Target, a beta-lactamase repressor from Eubacteriales (possibly one domain of it): MKKIPKSELLVMNFIWDKGIDKIPAREVANYMENSHGWTKGTTGKVLSRLSDKGFLEFEKDGRNTIYTIKVKHEEYLKFETKDFLELIHKNSIHSFISSLGCENEMSDDDIKELEQWLKKMK

Starting binder, a 65-residue minibinder: SLLTELQAMMDDLEDLIASLRAERARLGPGDRFERALVDEKIQITQELHGILAGIHARQEAREAQ

Backbone model:
Amino acid sequence: MKKIPKSELLVMNFIWDKGIDKIPAREVANYMENSHGWTKGTTGKVLSRLSDKGFLEFEKDGRNTIYTIKVKHEEYLKFETKDFLELIHKNSIHSFISSLGCENEMSDDDIKELEQWLKKMK
Amino acid sequence: SLLTELQAMMDDLEDLIASLRAERARLGPGDRFERALVDEKIQITQELHGILAGIHARQEAREAQ
């Protein structure tokens, strides 16, 4: 799953707020035109990018394009939170605990508190 | 030293919190999902900072004895 920019979040927020699994492309385009002044072309490009990223899956129903939600709102929130925690871990915490644990300066209780917090964040 | 390394990490987390709060301040009422994401990132970063601050205080007390 990839982090998405504001334009794509605007579209996903509308779709997630509808609470339905499938939405016609024309309904998204109508909303984005009315709410943000987007052309149908602009909305179509954003929908295509969301499909390429796996947030949506398009299908044809005759001449109509229908989008199915593949990433739920809660799933994206968990992804963003995990991605943020991995950035923190990479740059600070695991190296910090390992270095200080080896030097035997931090108490076992303090090390355990940090390790428990890290486990909770998985 | 442990106190020096704890303080350096706490300073980095404080900078990160400030950056997240600046991002939060740029979000409006129509950005409710983005606000929830940033708020969760702030909370997690504050939790870690609080843990490190506790460790720092306990280590400081140990070194004063």

The site is mostly helical. The binder's first helix lies against the target's Phe84, Phe96 and Leu100, while its second runs from the target's Asn13 and Trp16, past Leu77, to Trp117 and Asp110. Every structure and every effect on binding here is computed by a prediction model, not measured. Each step mutates the best binder so far, called the parent.

What happens with D31E in the loop and F33L at the start of helix 2? The design ranks about the same, and the parent stays. Asp31's salt bridge to the target's Lys6 disappears, and Leu33 only grazes the target's Leu77, whereas Phe33 lay against its Asn13, Trp16 and His73. The contacts don't explain why these losses cost so little.

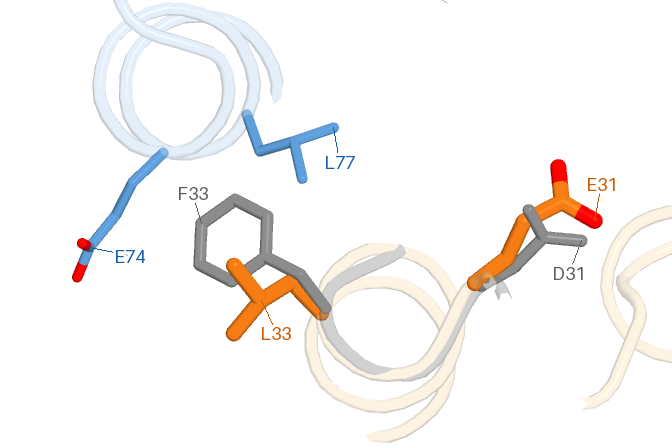
F33L and D31E near target Glu74 and Leu77, with the old binder laid onto the new pose, old side chains in gray, new ones in orange and target residues in blue. The close-ups each come from a single predicted structure, whose polar contacts are dashed; the text goes by what most predictions agree on, which may be fewer bonds.

How does I55M, late in helix 2, fare? It ranks worse. Ile55 rested against the target's Asp110 and Leu114, and with methionine the model cannot place the binder confidently. A compact, branched side chain may fit here better than a long, flexible one.

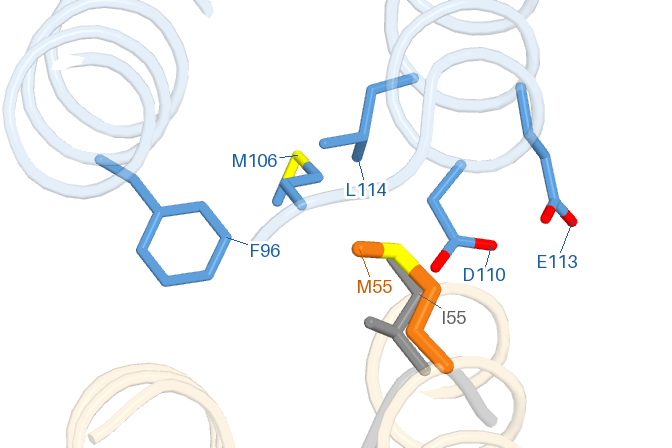
I55M with target Phe96, Met106, Asp110, Glu113 and Leu114.

What about I44M and I55F together in helix 2? The pair ranks worse, with no reliable pose. Ile44 had nestled against the target's Trp117 and Met121, and Ile55 against its Asp110 and Leu114. Either change of shape could be responsible.

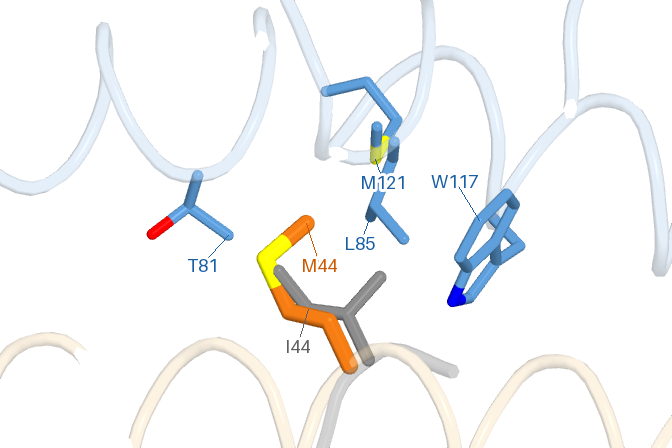
I44M with target Thr81, Leu85, Trp117 and Met121.

Where do L37F and E40R, a turn apart on helix 2, leave the design? It ranks better and becomes the parent. Leu37 touched the target's Leu77 and Glu80; Phe37 keeps Leu77 and reaches Leu9, His73 and Tyr76. Arg40 still leans on the target's Thr81, without Glu40's hydrogen bond. The ring plausibly fills a largely hydrophobic patch more fully, though the mutations share the credit.

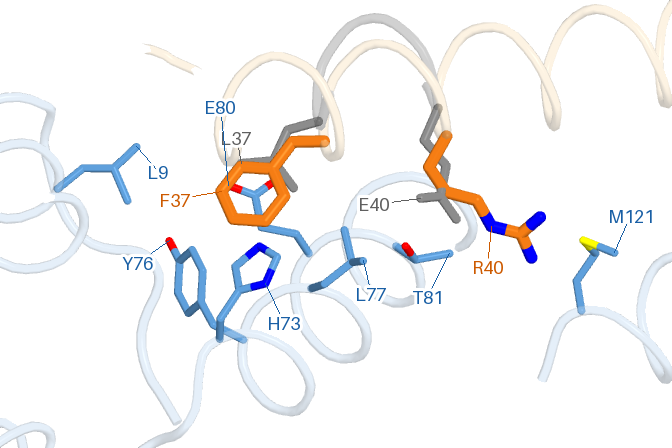
L37F and E40R with target Leu9, His73, Tyr76, Leu77, Glu80, Thr81 and Met121.

What comes of L16F in helix 1 with Q59F near the end of helix 2? This step ranks worse. Neither ring finds a new partner: position 16 still meets the target's Phe84, and position 59 still only brushes its Glu105. Meanwhile the binder's Phe37 loses the target's Leu9 and His73, suggesting that the added bulk shifts the fit.

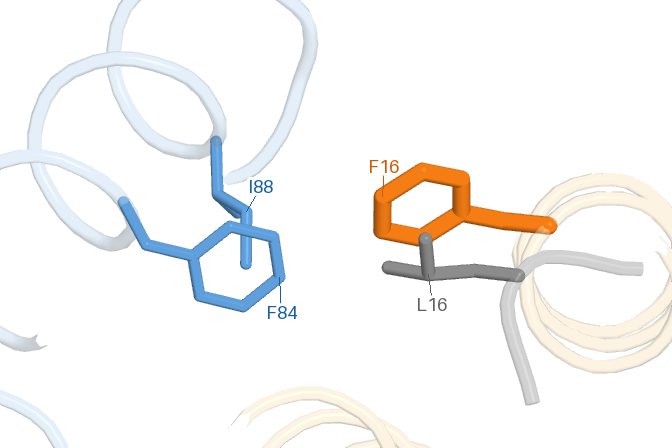
L16F with target Phe84 and Ile88.

How do R40V and R58K, both in helix 2, compare? They rank far worse, and the pose becomes uncertain. Arg40 lay on the target's Thr81, and Arg58 formed salt bridges with its Asp110 and Glu113. Lysine keeps the charge but lacks arginine's broad hydrogen-bonding tip, while valine is short and a poor helix former. Either could matter.

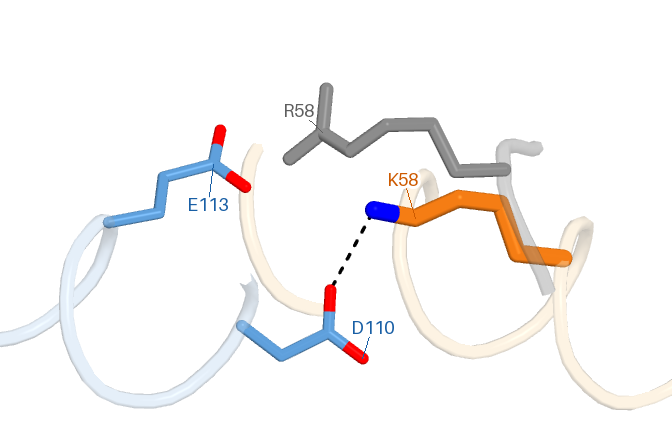
R58K with target Asp110 and Glu113.

What do L2R in helix 1 and R32Q in helix 2 bring? The result ranks far worse, with no trustworthy placement. Leu2 sat against the target's Leu100 and Met106, a greasy spot for a charge, and glutamine cannot reproduce Arg32's salt bridge to the target's Asp17. Both are plausible causes.

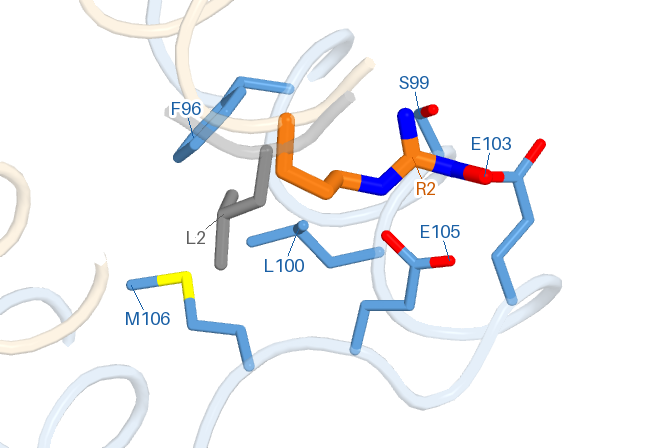
L2R with target Phe96, Ser99, Leu100, Glu103, Glu105 and Met106.

How does helix 2 respond to I55T? The design ranks worse. Thr55 touches the target's Met106 and Asp110, just as Ile55 does in this parent, but it is smaller and more polar. Taken with the methionine result, this suggests that both shape and hydrophobicity count here.

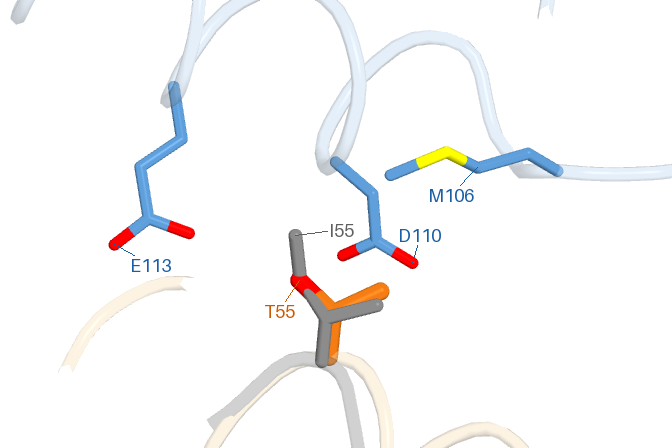
I55T with target Met106, Asp110 and Glu113.

And I44M by itself, midway along helix 2? It ranks worse. Both side chains contact the target's Thr81 and Phe84, but methionine trades the target's Trp117 for its Met121. Losing that broad aromatic surface may be the cost.

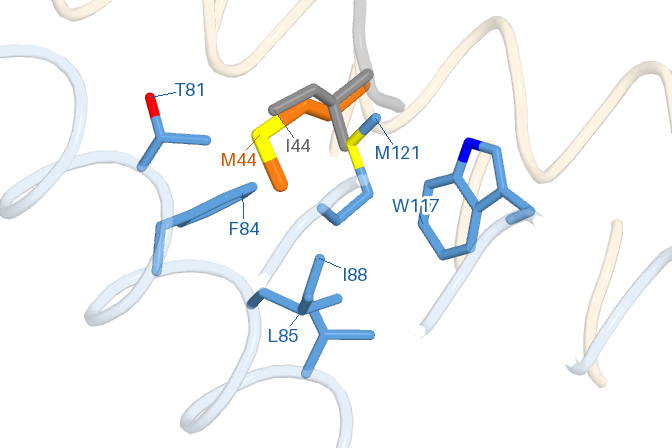
I44M with target Thr81, Phe84, Leu85, Ile88, Trp117 and Met121.

What does L48I do, one turn further on? This swap ranks worse. Ile48 keeps leucine's contacts with the target's Ile93 and Trp117 and adds its His89, although the binder's Glu5 slips off the target's Phe96. The contacts offer no clear reason; branching next to the backbone may fit less comfortably.

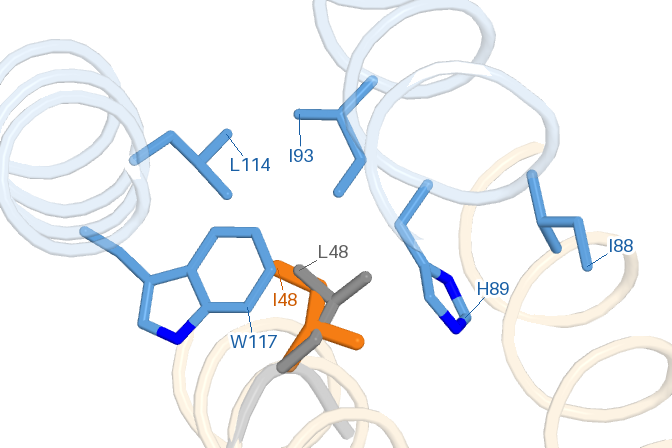
L48I with target Ile88, His89, Ile93, Leu114 and Trp117.

What is the effect of E34L, early in helix 2? It ranks far better and is the new parent. Glu34 lay against the target's Leu9 and hydrogen-bonded to its Asn13; Leu34 packs against both, plus Lys6. The backbone of the binder's Gly30, Arg32 and Phe33 now hydrogen-bonds to that asparagine. Removing a charge beside a hydrophobic residue probably lets this corner settle, with the backbone taking over the polar job.

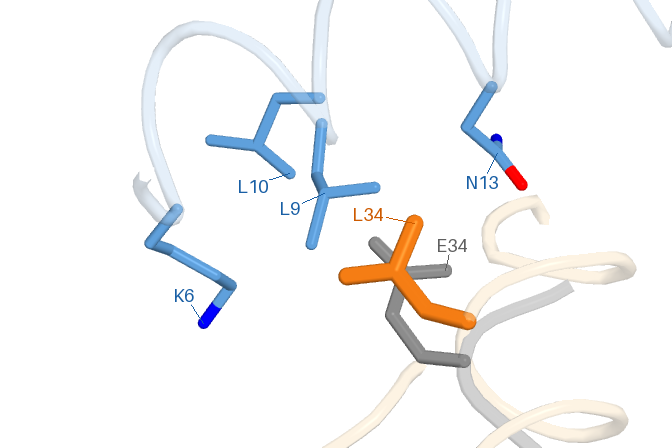
E34L with target Lys6, Leu9, Leu10 and Asn13.

How about R62Y, near the binder's C-terminus? The ranking holds about level, so the parent is kept. Arg62's salt bridge to the target's Asp110 goes, and tyrosine finds no lasting partner. That bridge seems dispensable, perhaps because the binder's Arg58 pairs with the same aspartate.

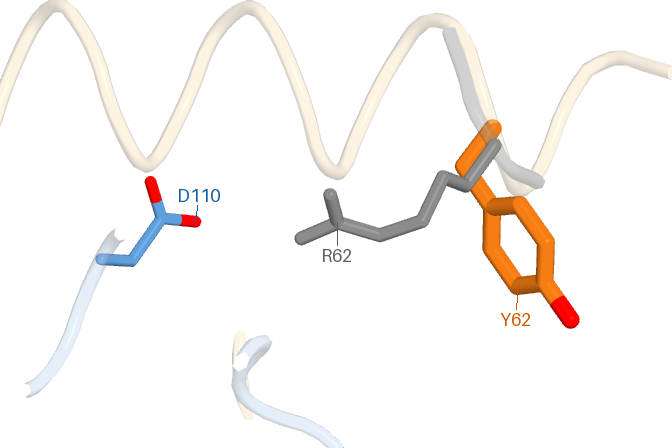
R62Y with target Asp110.

What follows from F37Y and L48W in helix 2? Together they rank far worse. Tyr37 adds the target's His73 to phenylalanine's contacts. Trp48 retains the target's Ile93 and Trp117, reaches its Leu114 and hydrogen-bonds to its Ser92. Yet the binder's Glu5 and Met9 lose the target's Phe96 and Ile93, respectively. Tryptophan may crowd helix 1, or the tyrosine hydroxyl may be awkwardly buried.

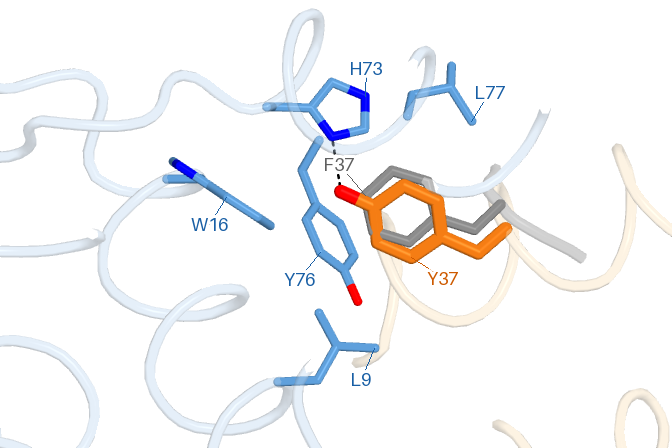
F37Y with target Leu9, Trp16, His73, Tyr76 and Leu77.

How do F33Y and L52F, far apart on helix 2, turn out? They rank better, and both carry forward. Tyr33 keeps Phe33's contacts with the target's Asn13, Trp16, Asp17 and His73. Leu52 hardly reached the target's Leu114, whereas Phe52 packs against it and the target's Phe96. Filling that hydrophobic gap is an appealing explanation, but neither mutation is tested alone.

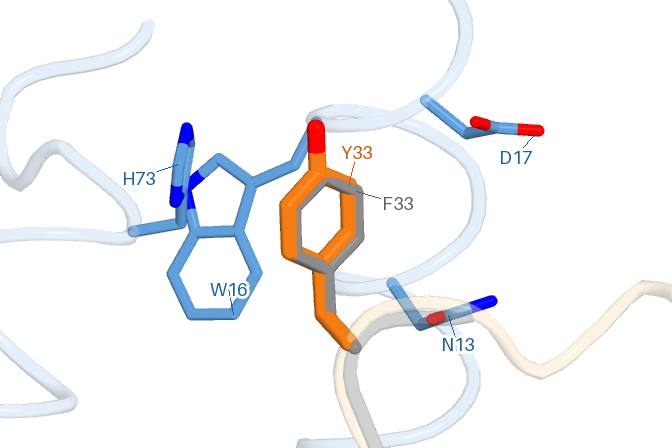
F33Y with target Asn13, Trp16, Asp17 and His73.

What does D31Y do in the loop? It ranks about the same and is not adopted. Asp31 only skimmed the target's Leu10 and Asn13; tyrosine lies against both and hydrogen-bonds to its His36. However, the binder's Leu34 loses Leu10 and its Arg32 loses the backbone bond to Asn13, so gains and losses may cancel.

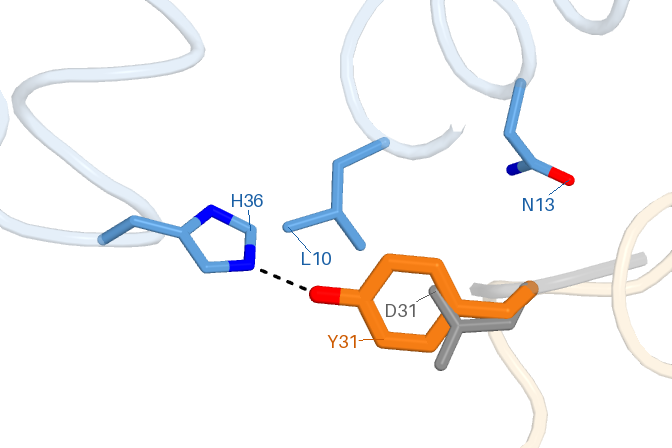
D31Y with target Leu10, Asn13 and His36.

Where does E5L in helix 1 lead when paired with Y33E in helix 2? The design ranks far worse. Leu5 keeps the target's Phe96 but not its Ser99 or Leu100. Glu33 hydrogen-bonds to the target's His73, but abandons its Trp16 and puts a negative charge near its Asp17, and the backbone bonds to its Asn13 vanish. Since leucine at 33 was tolerated in an earlier pair, charge is a likelier problem than the missing ring, though E5L may contribute.

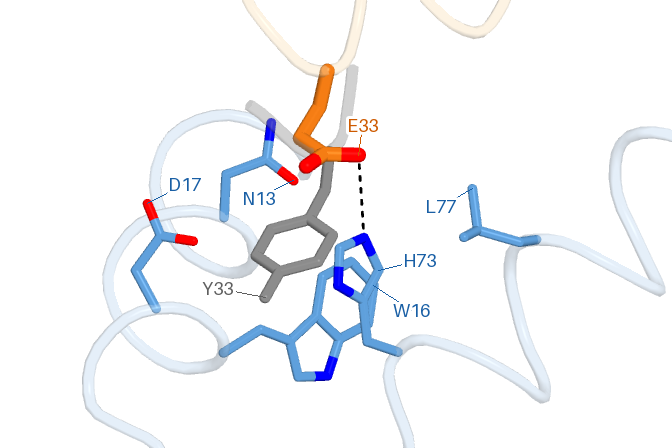
Y33E with target Asn13, Trp16, Asp17, His73 and Leu77.

What about L27A in the loop with E47R in helix 2? This pair ranks worse. Ala27 gives up only a glancing touch on the target's Lys6. Arg47 stays against the target's Trp117, but loses glutamate's hydrogen bond to it and sits near the target's Lys120. Repulsion is a reasonable suspect, although shrinking Leu27 could also loosen the loop.

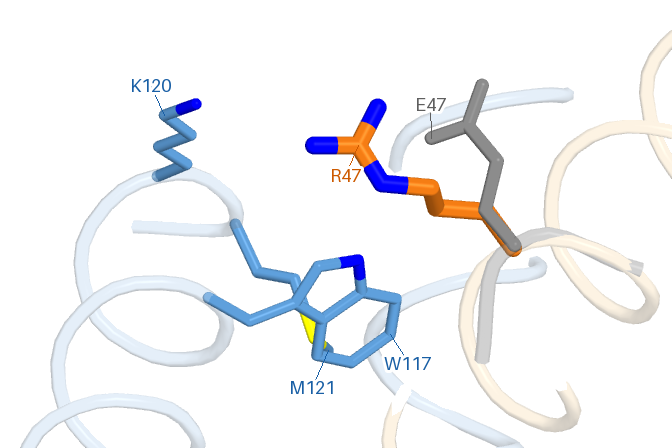
E47R with target Trp117, Lys120 and Met121.

How does I51L, in helix 2, compare? Its rank is essentially unchanged, and the parent stands. Leucine keeps isoleucine's contacts with the target's Glu113 and Trp117 and adds its Leu114. Either isomer appears to serve.

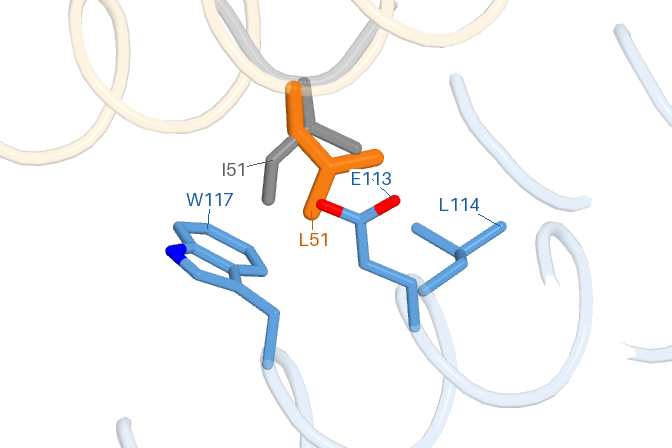
I51L with target Glu113, Leu114 and Trp117.

The best design overall carries F33Y, E34L, L37F, E40R and L52F. It ranks far better than the start, and its interface is predicted with confidence.

Final binder: SLLTELQAMMDDLEDLIASLRAERARLGPGDRYLRAFVDRKIQITQELHGIFAGIHARQEAREAQ

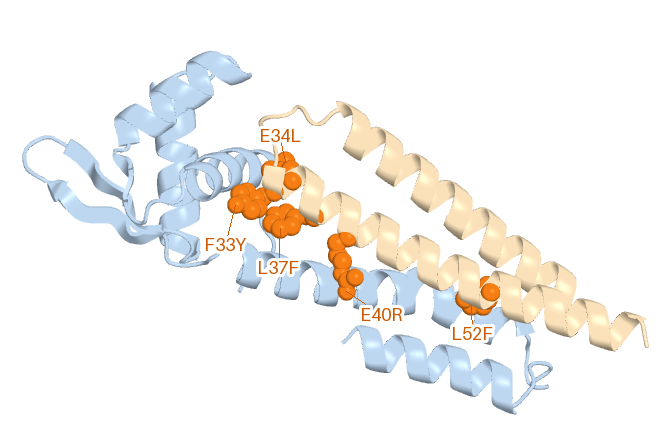
The final complex, with the target in pale blue, the binder in pale orange and side chains that differ from the start as orange spheres.

So what does this target want? Around its Leu9, Asn13 and Trp16, the predictions favor leucine at binder position 34, the clearest single gain, with the nearby backbone bonding to Asn13. The improved pairs also support tyrosine at 33, phenylalanine at 37 and arginine at 40. Around the target's Trp117, they favor Ile44, Leu48, isoleucine or leucine at 51, and a hydrogen-bond acceptor such as Glu47. Binder Phe52 covers the target's Phe96 and Leu114, with Ile55 close by. The binder's Leu2 and the salt bridges from its Arg32 and Arg58 look worth keeping, though that evidence comes from paired mutations, while positions 31 and 62 seem forgiving.

The predictions argue against replacing the binder's Ile44 or Ile55 with methionine, Ile55 with threonine, or Leu48 with isoleucine. Less directly, they discourage like charges beside the target's Asp17 or Lys120, and extra bulk where the binder already packs closely, as at 16 and 48.